# Designing a helical minibinder against translation initiation factor IF-1 1

The surface that the binder covers on translation initiation factor IF-1 1 spans several strands, their neighbouring loops and a short helical stretch near the N terminus. The strands present mostly nonpolar side chains, the helix is acidic, and the loops are mixed. The binder is an 84-residue helical protein. All structures and binding outcomes here are computed predictions, with no affinity measurements behind them.

Target sequence: MSKEDMIELEGVVIEMLPESRFRVRLDNNMEILAYGSGKMKMHRIRVLLGDRVTVEMSPYDLTKGRINFRHPTANPGAGPRPSHHHRR

Starting binder: MSDREIERELKREREEVLRLAREARRLGKREAVERAFRRFKRFYRVFRRYKGRLAGLPKVIGMYEEVFKHLRRAFERMFRKLAQ

Predicted starting complex, target first:
Amino acid sequence: MSKEDMIELEGVVIEMLPESRFRVRLDNNMEILAYGSGKMKMHRIRVLLGDRVTVEMSPYDLTKGRINFRHPTANPGAGPRPSHHHRR
Amino acid sequence: MSDREIERELKREREEVLRLAREARRLGKREAVERAFRRFKRFYRVFRRYKGRLAGLPKVIGMYEEVFKHLRRAFERMFRKLAQ
Repeated sequence: MSKEDMIELEGVVIEMLPESRFRVRLDNNMEILAYGSGKMKMHRIRVLLGDRVTVEMSPYDLTKGRINFRHPTANPGAGPRPSHHHRR
Repeated sequence: MSDREIERELKREREEVLRLAREARRLGKREAVERAFRRFKRFYRVFRRYKGRLAGLPKVIGMYEEVFKHLRRAFERMFRKLAQ
């Protein structure tokens, strides 16, 4: 698949799931299942709850995406802490 | 007509435009690009026709607006290439 066939959207991680999966709320308010890219794993980039991310999506499947970038936080003094109690 | 039926029709239109656009990009011929673009314009008209009826599905509307932006850019590139 060529990169020109992919849609890039921004969103926020709202849930961490097993096996490097995440639920992401996109800026258009869609919630999708996203997975970490192998590239991010190779570069040891951790994605945490509340992180702002860029997701690559195929226009053929609008329910899933791949996280390809984690944006730095704008609040360096006190980043959000992941909450394991948020599972419900 | 139900929201599910509307989504199904929009999905069909989206997939057909994507198929024709991919074929047009592969062939590089003006007729193929123009045919795909005519289908894209139809897809957009179908979406606009239903957009008011989809008021309860703002997430779907937002996602399709991103698809239209993506396709518009793809067609702009194809037409620019033909003008060379």

Each trial makes one or two replacements in the baseline, the best binder so far, and is judged against it.

Trial 1. The predicted outcome of Arg14 to Leu, in binder helix 1, is a loss of binding. The replacement trades a positive charge for a nonpolar branch, but neither design docks reliably, so contacts cannot explain the result. The starting binder remains the baseline.

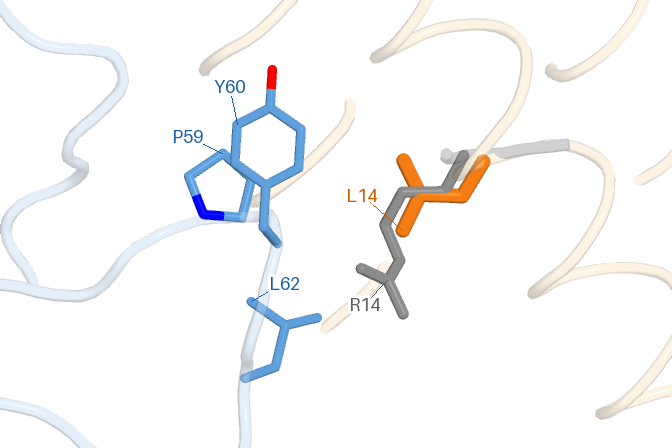
Arg14 to Leu near target Pro59, Tyr60 and Leu62, with the old side chain gray, the new one orange and target residues blue. These views use one predicted model apiece and draw its polar contacts as dashes; the text goes by what most predictions agree on, which may be fewer bonds.

Trial 2. For the variant combining Arg25 to Met in helix 1 with Lys59 to Met in helix 3, predicted binding deteriorates. Two positive charges disappear together, and the binder's placement remains too uncertain to interpret. Neither replacement is kept.

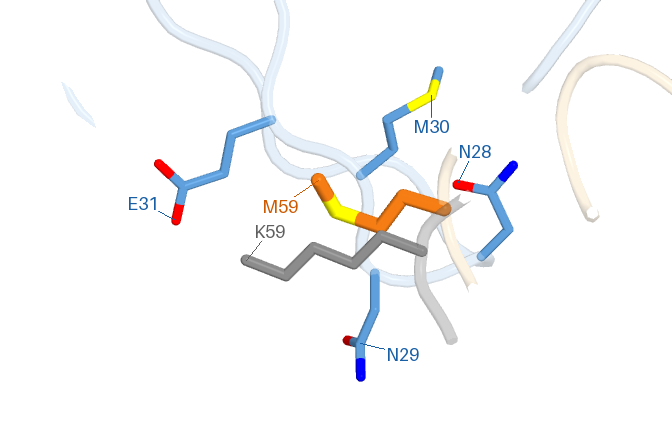
Lys59 to Met near target Asn28, Asn29, Met30 and Glu31.

Trial 3. The computed verdict on Lys59 to Gly is greatly improved binding. The binder now takes up a defined position, with Gly59 just brushing target Asn28, Asn29 and Met30. Glycine has no side chain to offer, so the gain plausibly comes from clearing an obstruction. This variant becomes the baseline.

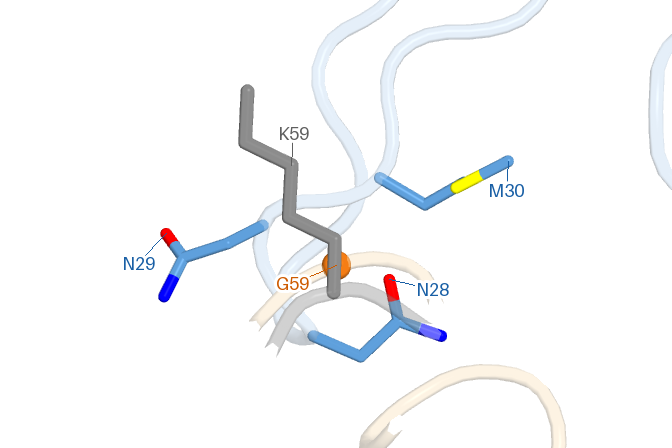
Lys59 to Gly near target Asn28, Asn29 and Met30.

Trial 4. With Tyr64 to Lys in helix 3, the binder's predicted affinity falls sharply. The tyrosine rests against target Leu62, whereas the lysine variant cannot be placed reliably. A flexible, charged chain probably covers leucine less well than an aromatic ring does. Tyr64 stays.

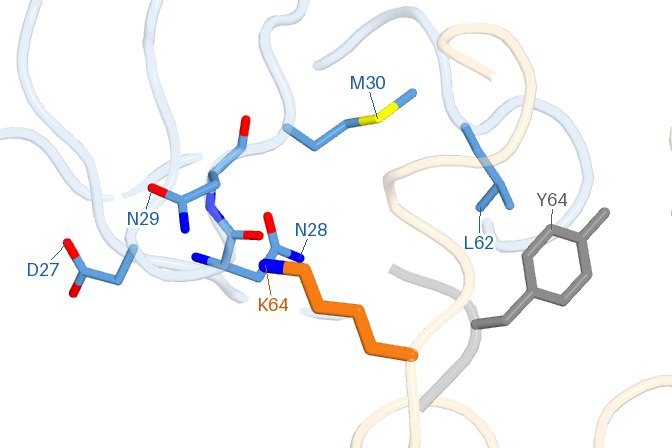
Tyr64 to Lys, overlaid on the baseline pose, near target Asn28, Met30 and Leu62.

Trial 5. The outcome of Glu66 to Asp in helix 3 is a large gain in predicted binding. Aspartate keeps the contact with target Leu9 and adds a hydrogen bond to target Asn28. The charge is unchanged, which suggests that shortening the chain by one carbon positions the carboxylate better. Asp66 joins the baseline.

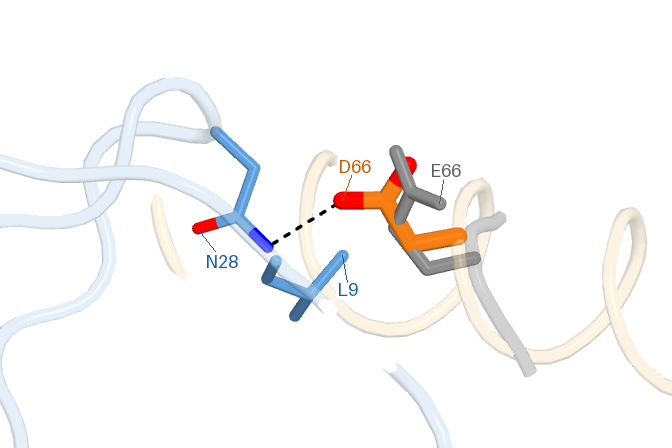
Glu66 to Asp near target Leu9 and Asn28.

Trial 6. For the Val67 to Tyr variant, also in helix 3, modelled binding deteriorates severely. Valine sits against target Leu62, and with tyrosine the complex loses its defined arrangement. The ring is probably too large for this space, and Val67 stays.

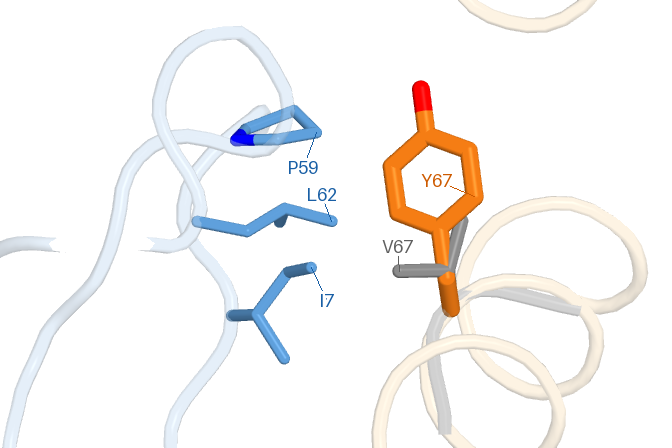
Val67 to Tyr, overlaid on the baseline pose, near target Ile7, Pro59 and Leu62.

Trial 7. The predicted verdict on His70 to Met in helix 3 is reduced binding. Both side chains lie against target Asp5 and Ile7, but only histidine hydrogen-bonds to the Asp5 backbone. Methionine also reaches target Pro59, and binder Arg77 settles against target Glu4. The extra packing apparently fails to repay the lost bond, so His70 stays.

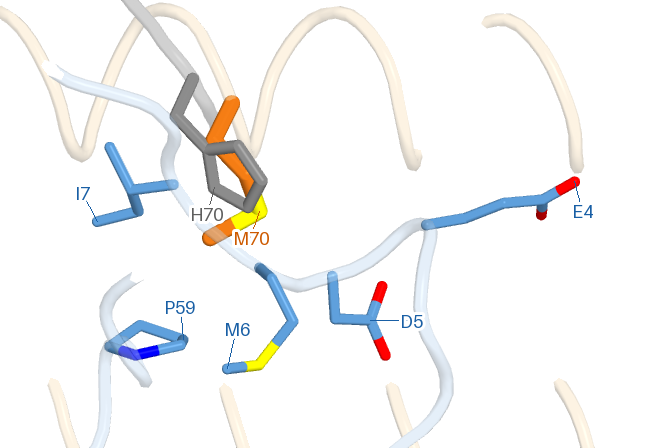
His70 to Met near target Glu4, Asp5, Ile7 and Pro59.

Trial 8. With Arg22 to Glu in helix 1 and Asp66 to Leu, computed affinity falls steeply. In the baseline, Arg22 hydrogen-bonds to target Tyr60, while Asp66 engages target Leu9 and Asn28. The variant has no dependable docking and is dropped. Losing the Asn28 bond or adding negative charge near an acidic surface could each hurt, but the pair cannot separate these causes.

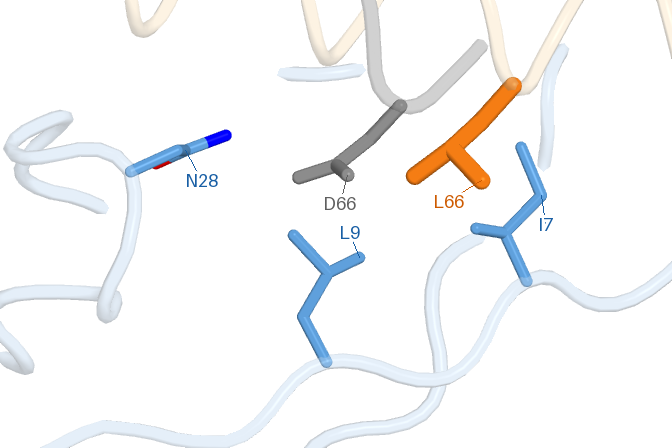
Asp66 to Leu near target Ile7, Leu9 and Asn28.

Trial 9. The outcome of Arg77 to Lys in helix 3 is no real change in predicted binding. Arginine only grazes target Glu4, and lysine keeps the charge without making a lasting contact. There seems little to lose here, and the baseline stands.

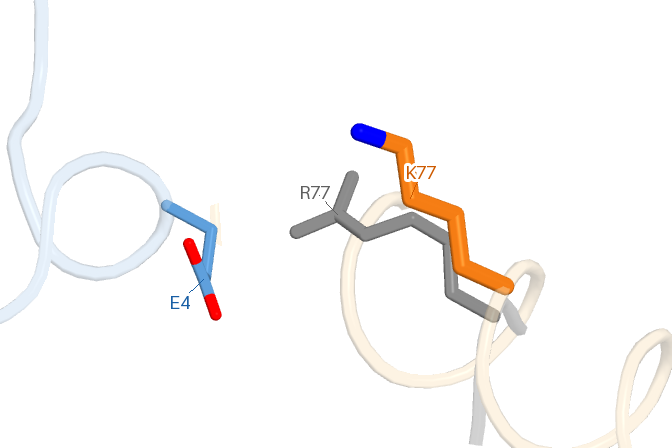
Arg77 to Lys near target Glu4.

Trial 10. For the Arg25 to Ile variant, binding is predicted to deteriorate greatly. Arginine only skims target Ser2 and Asp5, yet the variant has no settled placement. Such light contacts do not explain so large a loss, although longer-range attraction to the acidic helix may matter. Arg25 stays.

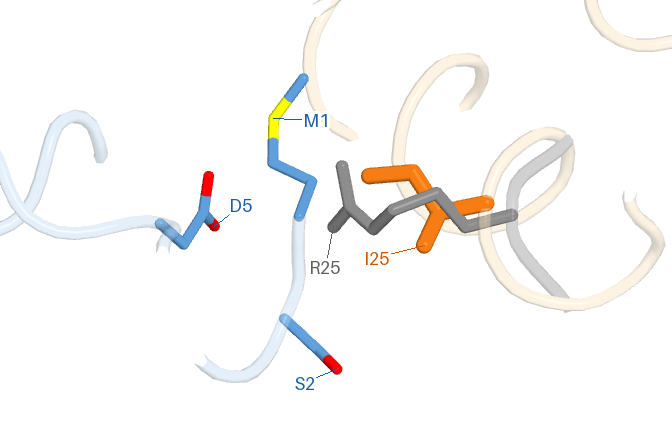
Arg25 to Ile, overlaid on the baseline pose, near target Met1, Ser2 and Asp5.

Trial 11. The computed verdict on Arg14 to Phe is much reduced binding. Arginine hydrogen-bonds to the backbone of target Pro59 and leans on target Leu62. A phenylalanine ring cannot donate that bond, which may be part of why the variant docks unreliably. The baseline is unchanged.

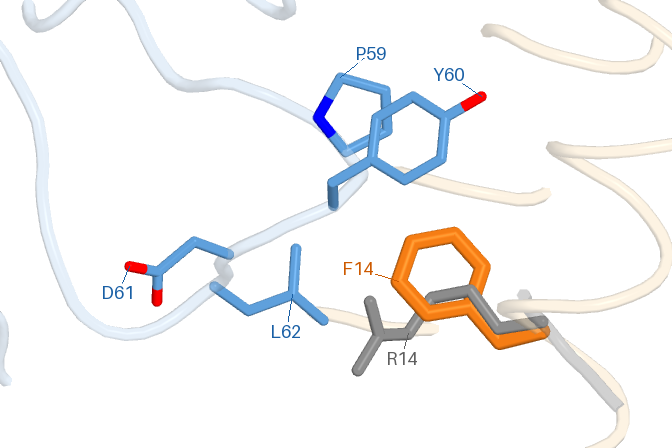
Arg14 to Phe, overlaid on the baseline pose, near target Pro59, Tyr60, Asp61 and Leu62.

Trial 12. With Arg14 to Trp, predicted affinity falls sharply. Tryptophan keeps the backbone bond to target Pro59 and packs against that residue, and binder Arg25 gains a salt bridge to target Glu4. However, binder positions 14 and 64 both lose target Leu62, and binder His70 loses its bond and packing with target Asp5. The bulky ring seems to disturb the wider interface, so preserving one hydrogen bond is not enough. Arg14 stays.

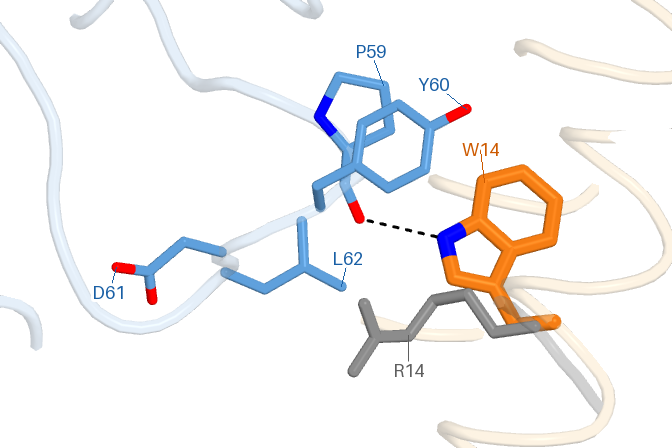
Arg14 to Trp near target Pro59, Tyr60, Asp61 and Leu62.

Trial 13. The modelled outcome of Leu71 to Phe in helix 3 is essentially unchanged binding. Leucine has no consistent target partner, and phenylalanine only just reaches target Pro59. Binder Leu18 and Arg22 gain packing against target Asp5, as does binder Arg25 against target Glu4. These additions bring no clear benefit, and Leu71 stays.

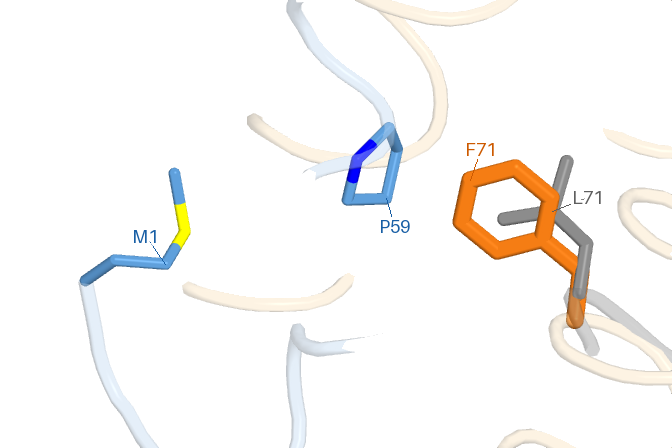
Leu71 to Phe near target Met1 and Pro59.

Trial 14. For the Met63 to Phe variant, in helix 3, expected binding deteriorates severely. Methionine nestles among target Leu9, Met30, Met57 and Leu62, while the variant finds no convincing position. Both residues are hydrophobic, so shape is the likely issue: a flexible chain can fit where a rigid ring cannot. Met63 stays.

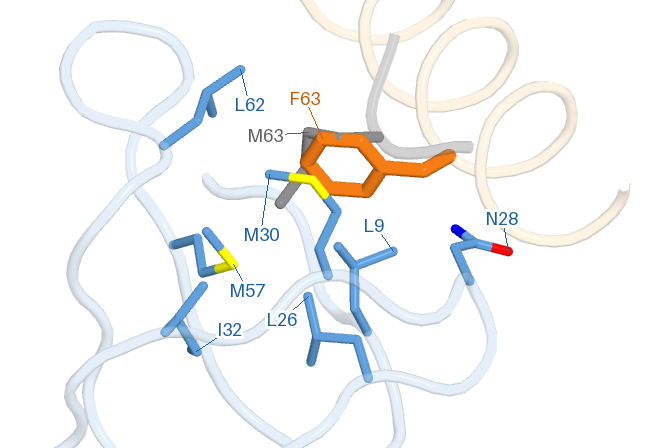
Met63 to Phe near target Leu9, Met30, Met57 and Leu62.

Trial 15. The predicted verdict on Ala21 to Lys with Arg22 to Phe, both in helix 1, is improved binding. Alanine has no stable contact, whereas Lys21 forms a salt bridge with target Asp5. Phe22 gives up arginine's hydrogen bond to target Tyr60 and finds no regular partner. The salt bridge is a plausible contributor, but neither replacement is tested alone. Both enter the baseline.

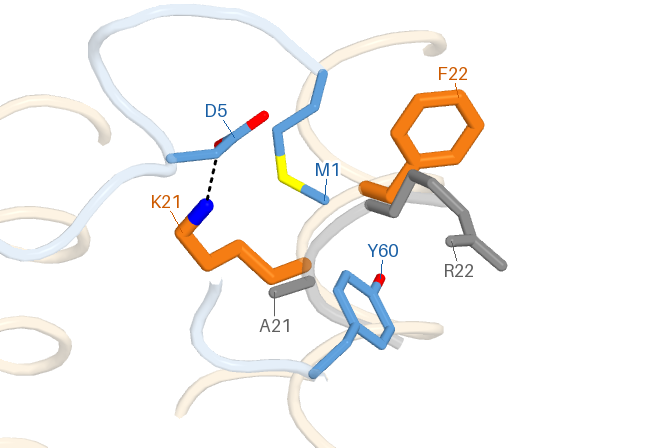
Ala21 to Lys and Arg22 to Phe near target Met1, Asp5 and Tyr60.

Trial 16. With Gly59 to Glu and His70 to Phe, computed affinity falls steeply. In the baseline, Gly59 lies lightly beside target Asn28, Asn29 and Met30, and His70 rests on target Asp5 and Ile7. The variant's placement is uncertain. Renewed crowding at binder position 59, a larger nonpolar ring at 70, or both could be responsible. Neither is kept.

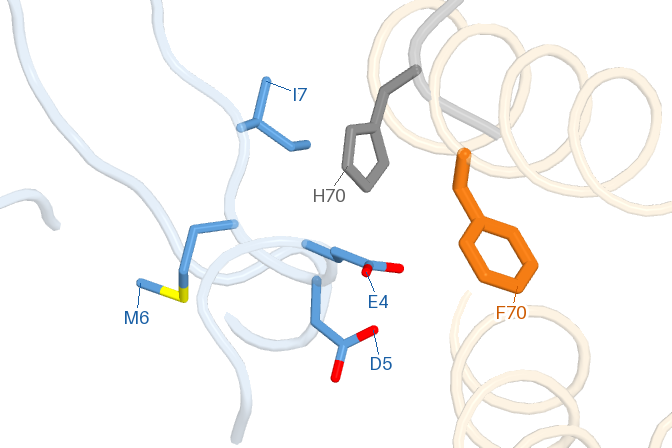
His70 to Phe, overlaid on the baseline pose, near target Glu4, Asp5, Met6 and Ile7.

Trial 17. The outcome of Lys81 to Arg, near the end of helix 3, is no real change in predicted binding. Lysine makes no persistent contact, while arginine forms a salt bridge with target Glu4. An ion pair at the interface edge may earn little because water competes for both charges. The baseline stands.

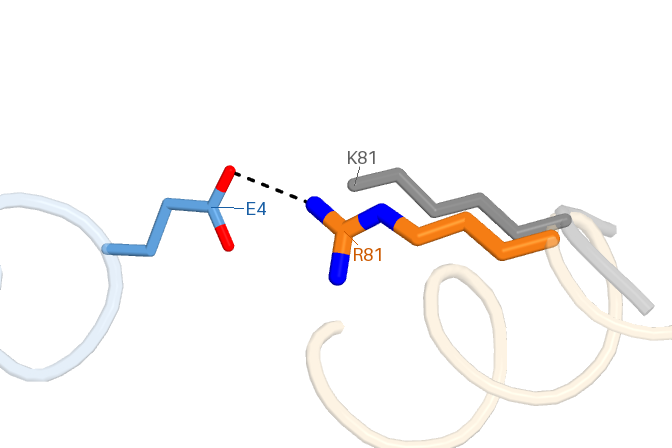
Lys81 to Arg near target Glu4.

The best design overall comes from trial 15 and carries Ala21 to Lys, Arg22 to Phe, Lys59 to Gly and Glu66 to Asp. It is predicted to bind far better than the starting binder, through a confidently modelled interface.

Final binder: MSDREIERELKREREEVLRLKFEARRLGKREAVERAFRRFKRFYRVFRRYKGRLAGLPGVIGMYEDVFKHLRRAFERMFRKLAQ

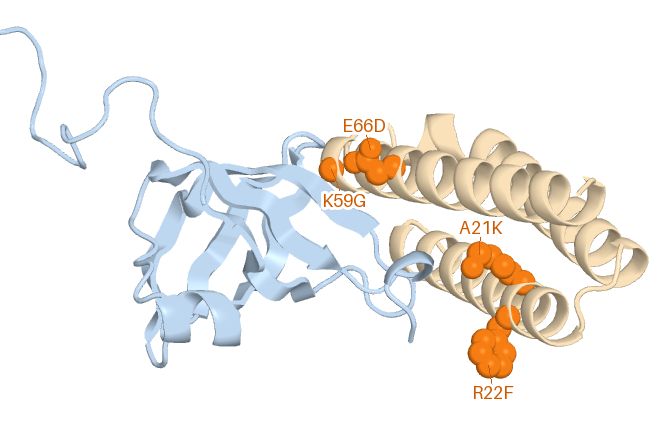
The whole final complex, with the target pale blue, the binder pale orange and the side chains that differ from the start as orange spheres.

Against this target, the predictions favor a closely fitted nonpolar centre bordered by polar contacts. On binder helix 3, that means flexible Met63 in the hydrophobic patch, with aromatic Tyr64 and compact Val67 against target Leu62. Around them, binder Gly59 leaves room, short Asp66 bonds to target Asn28, and binder His70 covers target Asp5 and Ile7.

On helix 1, they favor Arg14, which reaches both the target's Pro59 backbone and its Leu62, while binder Leu18 lies against target Pro59 and Tyr60. Positive side chains appear to suit binder positions 21 and 25: both pair with target Asp5 in the final model, and Arg25 also hydrogen-bonds to target Ser2. The predictions argue against aromatic rings at binder positions 14, 63 and 67, long side chains at 59, lysine at 64, methionine at 70 and nonpolar replacements at 25. Replacements at 71, 77 and 81 change little, even when they add contacts.